Designing an antibody against a RelE/ParE family toxin

How can an antibody grip a surface where charged helical side chains lie beside nonpolar groups and exposed loop backbone? It must cover the nonpolar parts while giving the polar groups partners to replace the water they lose. That is the problem posed by this site on a RelE/ParE family toxin, part of a toxin-antitoxin system from Xanthomonadaceae. All structures and binding effects here are computed predictions, not measurements.

Target sequence: MKPAHWRPLARSDAEEAAAWYGEQGGPALELAFADALESATKTIARHPAIGSSRHAALLKLQDMRFWPLKGFPYLIFYVERETHVDLWRVLHAQRDIPAWMQESM

Starting antibody variable domains: VH: QITLKESGPTLVKPTQTLTLTCTFSGFSLSTLGVVLSWIRQPPGKALEWLASILYNGTTYYNPSLKSRLTVTKDTSKNQVVLTMTNMDPVDTATYYCAREENISYGYWGQGTLVTVSS VL: DIQMTQSPSSLSTSVGDRVTITCRASQDIKDDVAWYQQKPGKAPKLLIYDAKKLQSGVASRFSGSGSGTDFTFTISSLQPEDVATYFCQQTKDRASTFGQGTKLEIK

Modelled complex:
Amino acid sequence: MKPAHWRPLARSDAEEAAAWYGEQGGPALELAFADALESATKTIARHPAIGSSRHAALLKLQDMRFWPLKGFPYLIFYVERETHVDLWRVLHAQRDIPAWMQESM
Amino acid sequence: QITLKESGPTLVKPTQTLTLTCTFSGFSLSTLGVVLSWIRQPPGKALEWLASILYNGTTYYNPSLKSRLTVTKDTSKNQVVLTMTNMDPVDTATYYCAREENISYGYWGQGTLVTVSS
Amino acid sequence: DIQMTQSPSSLSTSVGDRVTITCRASQDIKDDVAWYQQKPGKAPKLLIYDAKKLQSGVASRFSGSGSGTDFTFTISSLQPEDVATYFCQQTKDRASTFGQGTKLEIK
Repeated sequence: MKPAHWRPLARSDAEEAAAWYGEQGGPALELAFADALESATKTIARHPAIGSSRHAALLKLQDMRFWPLKGFPYLIFYVERETHVDLWRVLHAQRDIPAWMQESM
Repeated sequence: QITLKESGPTLVKPTQTLTLTCTFSGFSLSTLGVVLSWIRQPPGKALEWLASILYNGTTYYNPSLKSRLTVTKDTSKNQVVLTMTNMDPVDTATYYCAREENISYGYWGQGTLVTVSS
Repeated sequence: DIQMTQSPSSLSTSVGDRVTITCRASQDIKDDVAWYQQKPGKAPKLLIYDAKKLQSGVASRFSGSGSGTDFTFTISSLQPEDVATYFCQQTKDRASTFGQGTKLEIK
């Protein structure tokens, strides 16, 4: 496995999304989002190649992959490195990402 | 309903190559995030992970056995194939294919006992 | 390689009793432990994942606890159908390792 390293913007993305779910559905929903995020990061760390790389070339983001959160409309964007994975963004699939990119998912 | 089933020879002689097929239903190997693994259990002993194959064709092998193992897939037949070279009596075990769910093995085949003896 | 040391190796107890089985990891694996039940001649069945989470369709008498290196699997009230061998698994590394198993019997 390769441990996940959170880049500042990815951490901010995750904190903002969790806070939003906390506002919408209270602590239980915020915790459910955090659990989904942790599960997804464990999967990425265990299998760094599991994420889709479908649009990496179009986005000019070499080696960028993405992986969905189970039960939430969010994607983790990451890059596999030699000894770890870099978590770059945690984005809402419909609101924060172009529609043509969502169609590929 | 997700099912998996192992098939192949039950008796193999030392030095021969073992080929096992996992046939599955209820999902496609090309579905995003699918991970299938081969796991064996020698009689009376702990389970041992052998190899994994991801939906996108990426393969991983147990480092201690890597030179002897190959995993391939046939998505059109819903099959994954394990090949293990240079079999030895210590390789006698029940061989399972399994699918990950929540990073753990939530779906298992019934297993097939492979005996290696002259 | 992460070693999983499971104890006891066997256990004999009565229907209705509380059963406790432990696993110790050779290094900190946080909550990356799964527990399996295996009946003779059958494949393992996943009961618990992430140390404490109950797999869908698994009876609530099964539970897990622990974090770091020490993990416990519990059957709150043993039933006749629970006669089996139980295994822990570390799920931190893709090259997963399993405990040697605990054979559970009824007196």

Numbering runs sequentially along each chain, without a standard antibody scheme. Antibody residues are marked heavy-chain or light-chain, and unmarked residues belong to the target. Each candidate is made from and compared with the reference, the best design so far.

1. Heavy-chain Y55, in CDR-H2, rests on target I50 and hydrogen-bonds to its backbone, while the backbone of light-chain D93, in CDR-L3, bonds to R46. Will a candidate with heavy-chain Y55K and light-chain D93G bind worse? Yes, far worse by prediction, so the starting design remains the reference. No reliable binding arrangement emerges. Losing the ring and loosening a loop with glycine are both plausible causes.

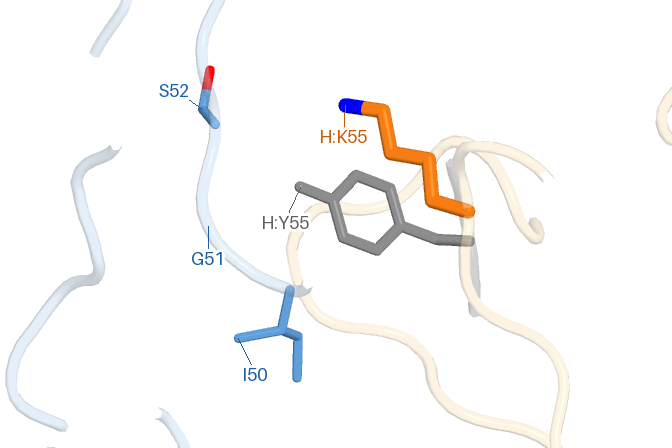
Heavy-chain Y55K near I50, G51 and S52, with the old side chain gray, the new one orange and target residues blue. Only one of the repeated predictions is pictured each time, with dashes for its possible hydrogen bonds; the discussion ignores those that don't recur across predictions.

2. Heavy-chain Y55W alters the same ring on I50, and light-chain K92Y replaces a CDR-L3 lysine lying against M1. How is the thermodynamic favourability of binding affected? It is predicted to rise, and this candidate becomes the reference. Tryptophan keeps the I50 interactions and also reaches S52, while tyrosine still covers M1. The broader ring probably fits this loop better, although either mutation could supply the gain.

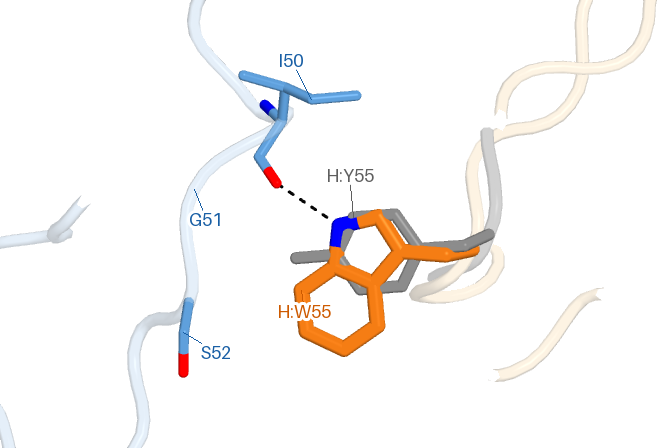
Heavy-chain Y55W beside target I50, G51 and S52.

3. Heavy-chain W55 covers I50 and S52, heavy-chain N102 in CDR-H3 grazes S39 and K70, and light-chain T91 bonds through its backbone to R46. Do heavy-chain W55H and N102Q with light-chain T91V weaken or strengthen the grip? They weaken the modelled grip greatly and are dropped. Histidine holds I50 but misses S52, while the other two positions keep their contacts. The smaller ring may explain part of the loss.

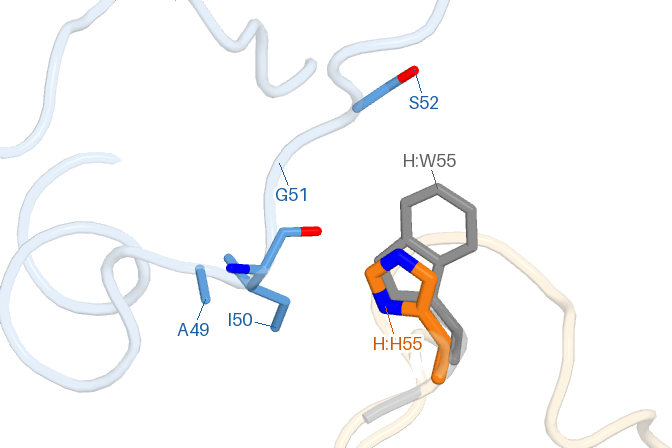
Heavy-chain W55H beside target A49, I50, G51 and S52.

4. Heavy-chain G33, in CDR-H1, skims I50 and W67, and light-chain D93 now hydrogen-bonds to the M1 backbone as well as R46. Is the candidate with heavy-chain G33L and light-chain D93Y a poorer binder? Yes, it is predicted to be much poorer, and the reference stands. It cannot be placed confidently on the target, perhaps because one or both bulky replacements lack room.

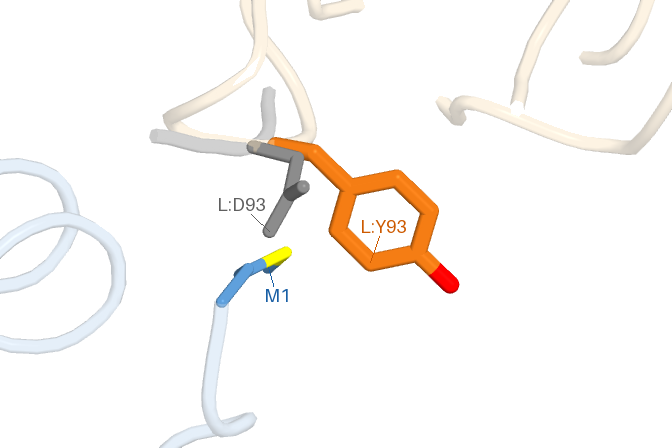
Light-chain D93Y beside target M1.

5. Heavy-chain V35 touches H47, heavy-chain N56 bonds to the A49 backbone, and heavy-chain I103 lies along K42, T43 and R46. Will heavy-chain V35N, N56V and I103Y make binding worse? Yes, computed binding is far worse, and none is kept. The new contacts are uncertain, but valine cannot make asparagine's side-chain hydrogen bond, and tyrosine may crowd the helix.

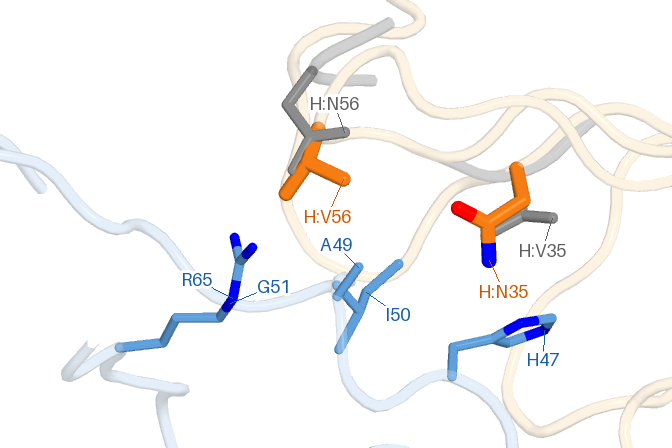
Heavy-chain N56V and V35N, laid onto the earlier design's pose, near target H47, A49, I50, G51 and R65.

6. Light-chain D32, in CDR-L1, forms a salt bridge with K42. Light-chain Y92 covers M1, and light-chain R94 touches H47 and bonds to the R46 backbone. What do light-chain D32W, Y92I and R94I do to the favourability of binding? It is essentially unaffected in the prediction, so the reference stays. Tryptophan lies against K42 and R46, and the isoleucines keep contact with M1 and H47. Added packing may offset the lost polar bonds.

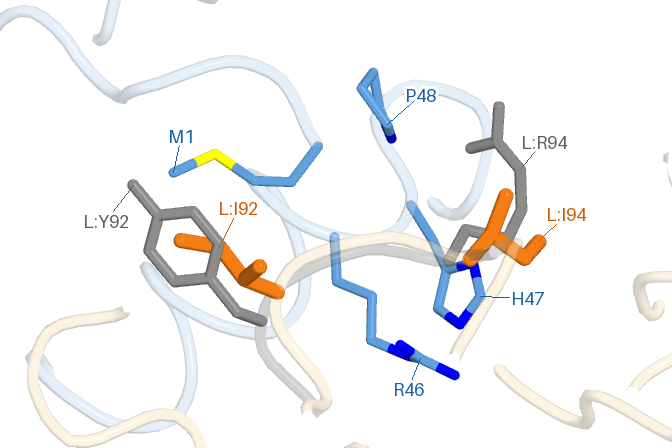
Light-chain R94I and Y92I near target M1, R46, H47 and P48.

7. Heavy-chain L32, in CDR-H1, meets S52, W67 and P68. Heavy-chain V34 has no lasting target contact, and heavy-chain Y60 only brushes A49. Do heavy-chain L32F, V34T and Y60E loosen or tighten the grip? They tighten the predicted grip, and all three enter the reference. Phenylalanine keeps leucine's partners, threonine stays off the target, and glutamate touches and hydrogen-bonds to H47. Both the new bond and an aromatic face against tryptophan and proline could help.

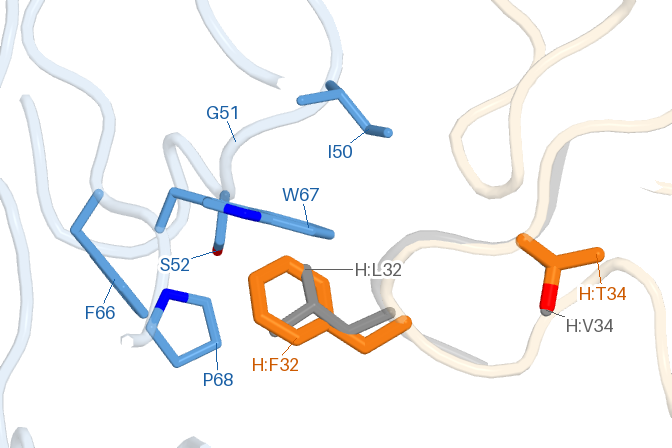
Heavy-chain L32F and V34T near target residues including S52, W67 and P68.

8. Light-chain D50, in CDR-L2, pairs with the charge of K42, and light-chain Y92 rests on M1. Do light-chain D50Y and Y92W make a poorer binder? No, the modelled binder is equivalent, and the reference is retained. Tyrosine contacts K42 and S39, hydrogen-bonding to the latter, tryptophan stays on M1, and heavy-chain E100 gains packing against R46. These contacts may compensate for the missing salt bridge.

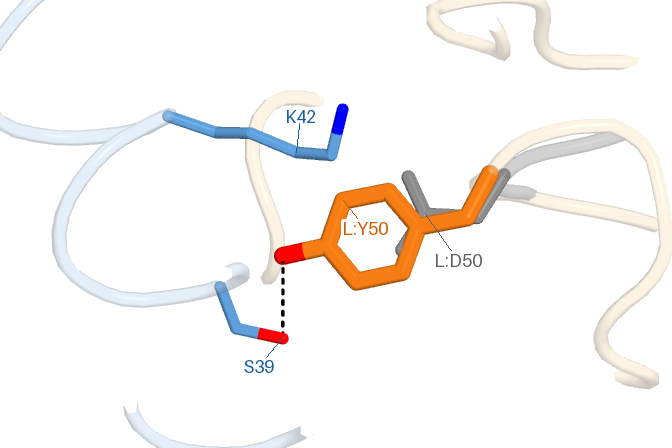
Light-chain D50Y beside target S39 and K42.

9. Heavy-chain L54 covers A49 and I50, heavy-chain T58 touches A49, and light-chain R94 now leans on R46. Will heavy-chain L54K and T58I with light-chain R94E worsen binding? Yes, predicted binding is far worse, and they are discarded. Lysine meets H47 and I50, isoleucine stays on A49, and the new glutamate bonds to H47, which heavy-chain E60 releases. The altered charges seem to disrupt the arrangement around this histidine.

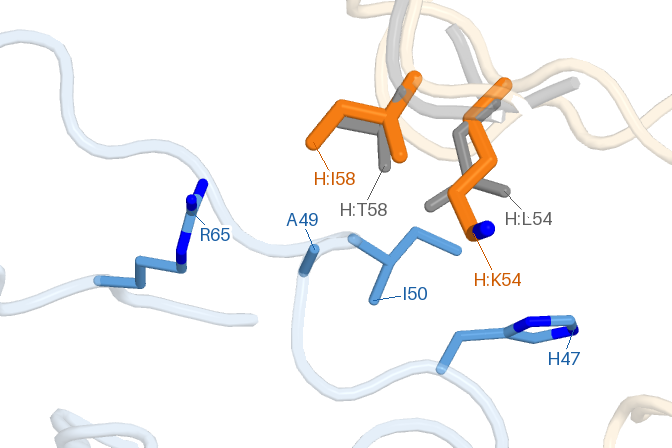
Heavy-chain L54K and T58I near target H47, A49, I50 and R65.

10. Heavy-chain V35 sits against H47, light-chain D93 bonds to M1 and R46, and light-chain R94 touches R46. How does favourability respond to heavy-chain V35N with light-chain D93L and R94S? It falls steeply in the calculation, leaving the reference in place. Leucine touches M1 without either hydrogen bond, asparagine and serine hardly reach the target, and heavy-chain E100 loses its salt bridge to R46. New contacts elsewhere apparently cannot repay the losses around R46 and H47.

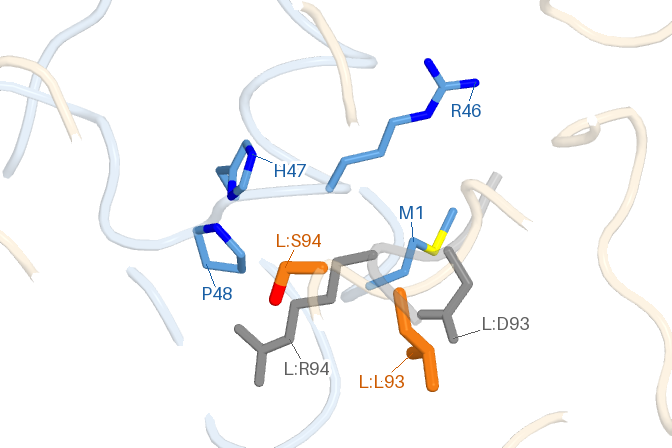
Light-chain R94S and D93L near target M1, R46, H47 and P48.

11. Heavy-chain W55A replaces the ring on I50 and S52, and heavy-chain I103Q changes the side chain along K42, T43 and R46. Does the grip weaken or strengthen? It is expected to weaken, so neither is adopted. Alanine makes no steady contact, whereas glutamine stays against K42 and R46 and adds hydrogen bonds to T43 and R46. The missing ring is therefore the likelier cause.

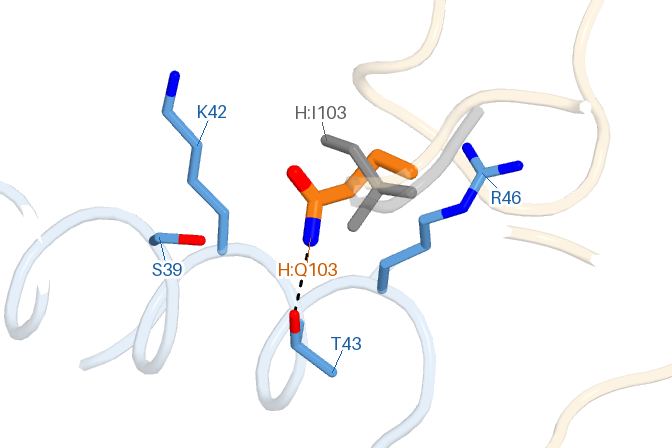
Heavy-chain I103Q beside target S39, K42, T43 and R46.

12. Heavy-chain F32 spans S52, W67 and P68, while light-chain R94 contacts R46. Is the candidate with heavy-chain F32Q and light-chain R94Y a poorer binder? Yes, much poorer by prediction, and it is set aside. Glutamine keeps W67 and P68 but loses S52, tyrosine only skims the target, and heavy-chain L54 leaves A49. A flexible amide probably covers this largely nonpolar patch less well than a ring.

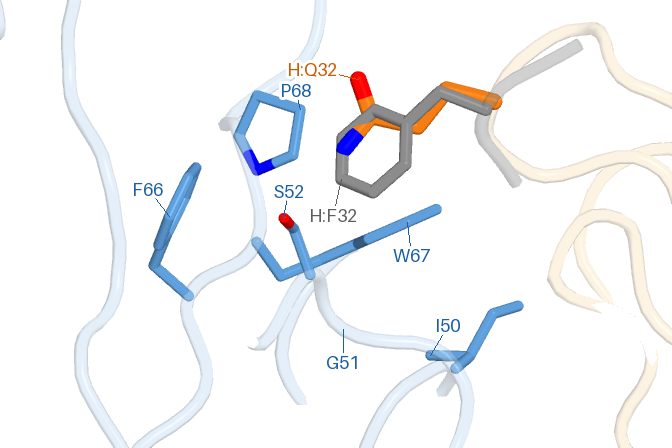
Heavy-chain F32Q near target residues including S52, W67 and P68.

13. Heavy-chain F32 and W55 together cover I50, S52, W67 and P68, and light-chain D32 pairs with K42. Will heavy-chain F32E and W55Y with light-chain D32N make binding worse? Yes, modelled binding is worse, and the reference holds. Glutamate retains only W67, tyrosine keeps I50 but trades S52 for W67, and asparagine gives up the salt bridge. Placing a charge against a nonpolar surface may add to the cost.

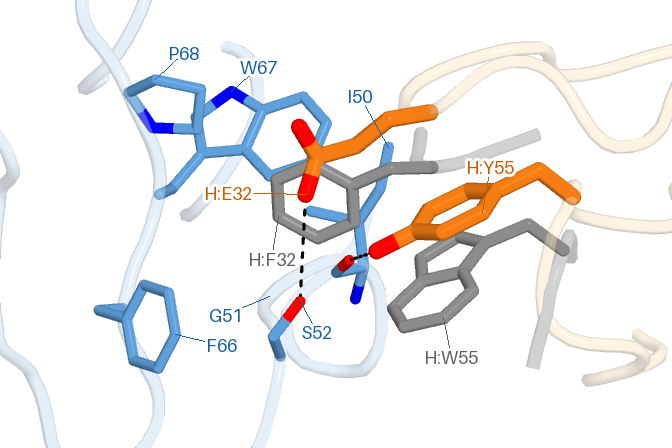
Heavy-chain F32E and W55Y near target residues including I50, S52, W67 and P68.

14. Heavy-chain F32S replaces the ring over S52, W67 and P68, and heavy-chain E60Y returns a hydrogen-bonding partner of H47 to tyrosine. What happens to the favourability of binding? It is computed to drop sharply, and neither is carried forward. Serine scarcely reaches W67, and tyrosine merely brushes A49. Both positions lose their hold, which probably explains the large effect.

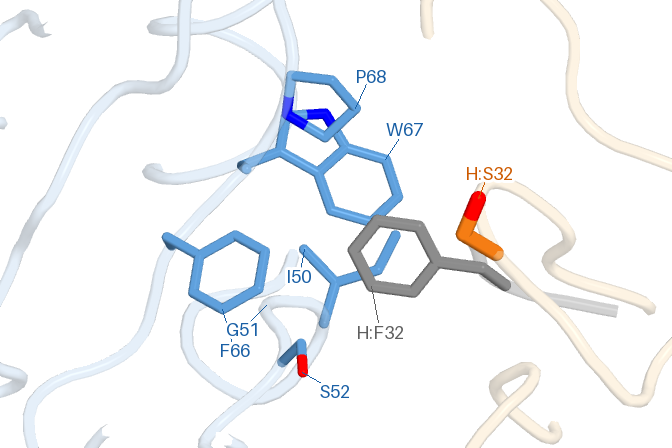
Heavy-chain F32S near target residues including S52, W67 and P68.

15. Heavy-chain W55Y and E60Y restore the starting residues at positions that contact I50 and S52, and H47, respectively. Do they weaken or strengthen the grip? They weaken the predicted grip, so the reference is unchanged. The I50 interactions survive, but the S52 contact and the glutamate's bond to H47 disappear. This suggests that at least one of these positions contributes to the earlier gains.

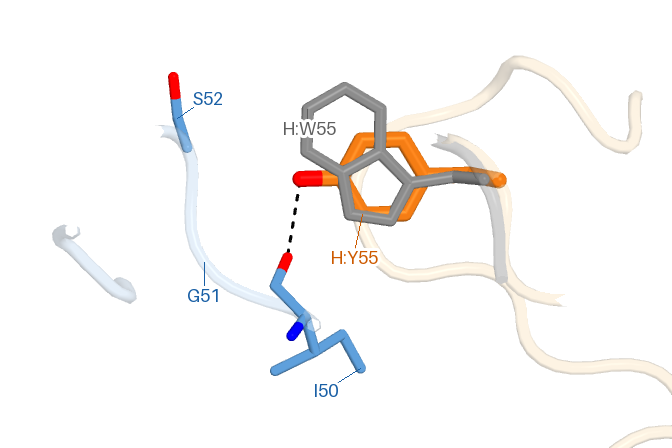
Heavy-chain W55Y beside target I50, G51 and S52.

16. Heavy-chain Y105, in CDR-H3, grazes R46, against which light-chain R94 also lies. Do heavy-chain Y105F and light-chain R94T make a poorer binder? No, this is predicted to be a better binder, and it becomes the reference. Phenylalanine remains peripheral, while threonine hydrogen-bonds to the backbones of M1 and R46. Those bonds, and less positive charge beside R46, are plausible reasons, though neither mutation is tested alone.

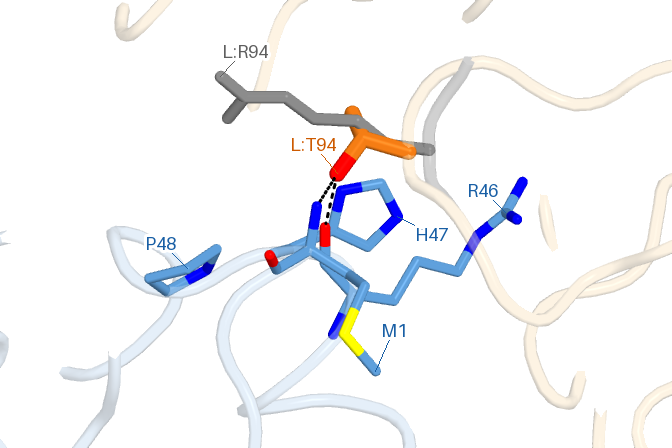
Light-chain R94T near target M1, R46, H47 and P48.

17. Heavy-chain F32 now covers G51 along with S52, W67 and P68, while heavy-chain N102 has no steady target partner. Will heavy-chain F32H and N102W worsen binding? Yes, by a wide predicted margin, and both are rejected. Tryptophan gains contact with K70 and a backbone hydrogen bond to T43, but histidine only skims its patch, and light-chain S96 loses a bond to R46. The smaller, more polar ring appears a poor substitute for phenylalanine.

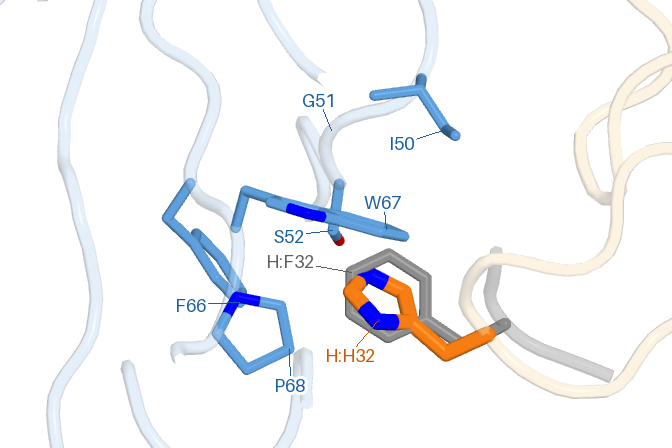
Heavy-chain F32H near target residues including G51, S52, W67 and P68.

18. Heavy-chain W55 holds I50 and S52, and light-chain D32 makes its salt bridge with K42. How do heavy-chain W55Q and light-chain D32Y affect the favourability of binding? It goes far down in the prediction, and the reference stays. Glutamine loses steady contact, while tyrosine touches M1 and K42 without pairing charges. E38 gains a salt bridge to light-chain K53 but nears the like charge of light-chain D50. Since candidate 6 tolerates an aromatic replacement for light-chain D32, losing the tryptophan is the stronger suspect.

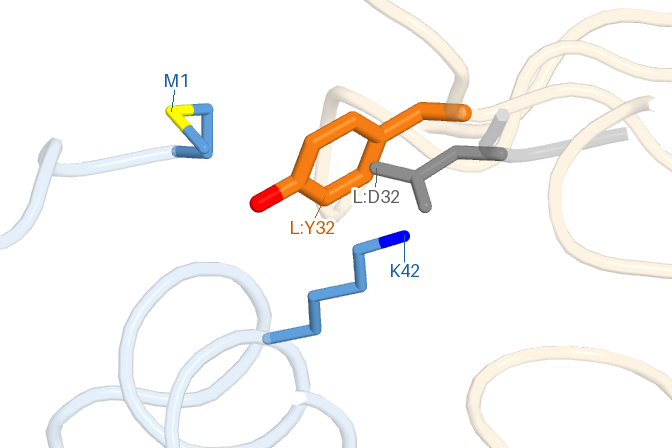
Light-chain D32Y beside target M1 and K42.

Candidate 16 is the best overall and is predicted to bind far better than the start, with a confidently modelled interface. It carries heavy-chain L32F, V34T, Y55W, Y60E and Y105F, plus light-chain K92Y and R94T.

Final sequence: VH: QITLKESGPTLVKPTQTLTLTCTFSGFSLSTFGTVLSWIRQPPGKALEWLASILWNGTTEYNPSLKSRLTVTKDTSKNQVVLTMTNMDPVDTATYYCAREENISFGYWGQGTLVTVSS VL: DIQMTQSPSSLSTSVGDRVTITCRASQDIKDDVAWYQQKPGKAPKLLIYDAKKLQSGVASRFSGSGSGTDFTFTISSLQPEDVATYFCQQTYDTASTFGQGTKLEIK

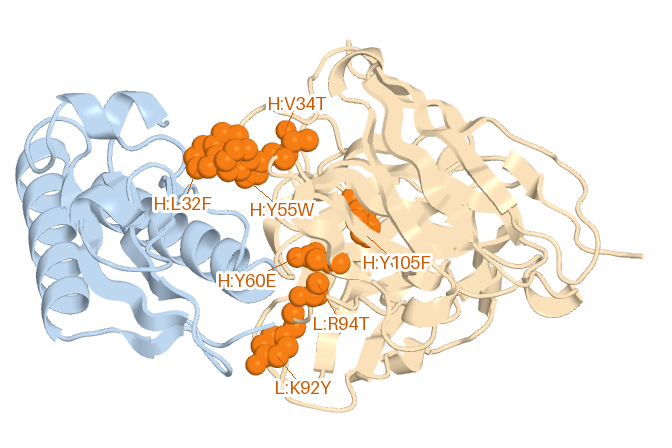
The final complex, with the target pale blue, the antibody pale orange and side chains that differ from the start as orange spheres.

What does this target want from a binder? The predictions favour large hydrophobic rings at two positions: heavy-chain F32 over G51, S52, W67 and P68, and heavy-chain W55 over I50 and S52. Around H47 and A49, they favour nonpolar packing from heavy-chain V35 and L54, with hydrogen bonds from heavy-chain N56 and E60. Along the helix, heavy-chain I103 supplies packing and heavy-chain E100 pairs with R46. Short polar residues, light-chain D93 and T94, bond to M1 and R46. Light-chain D31, D32 and D50 surround K42, although candidates that trade either of the last two for aromatic packing can break even.

The predictions disfavour small, charged or strongly polar replacements for the two rings, and every candidate that alters light-chain D93 or heavy-chain V35 fares much worse. Because mutations always come in groups here, these preferences for individual positions remain inferences.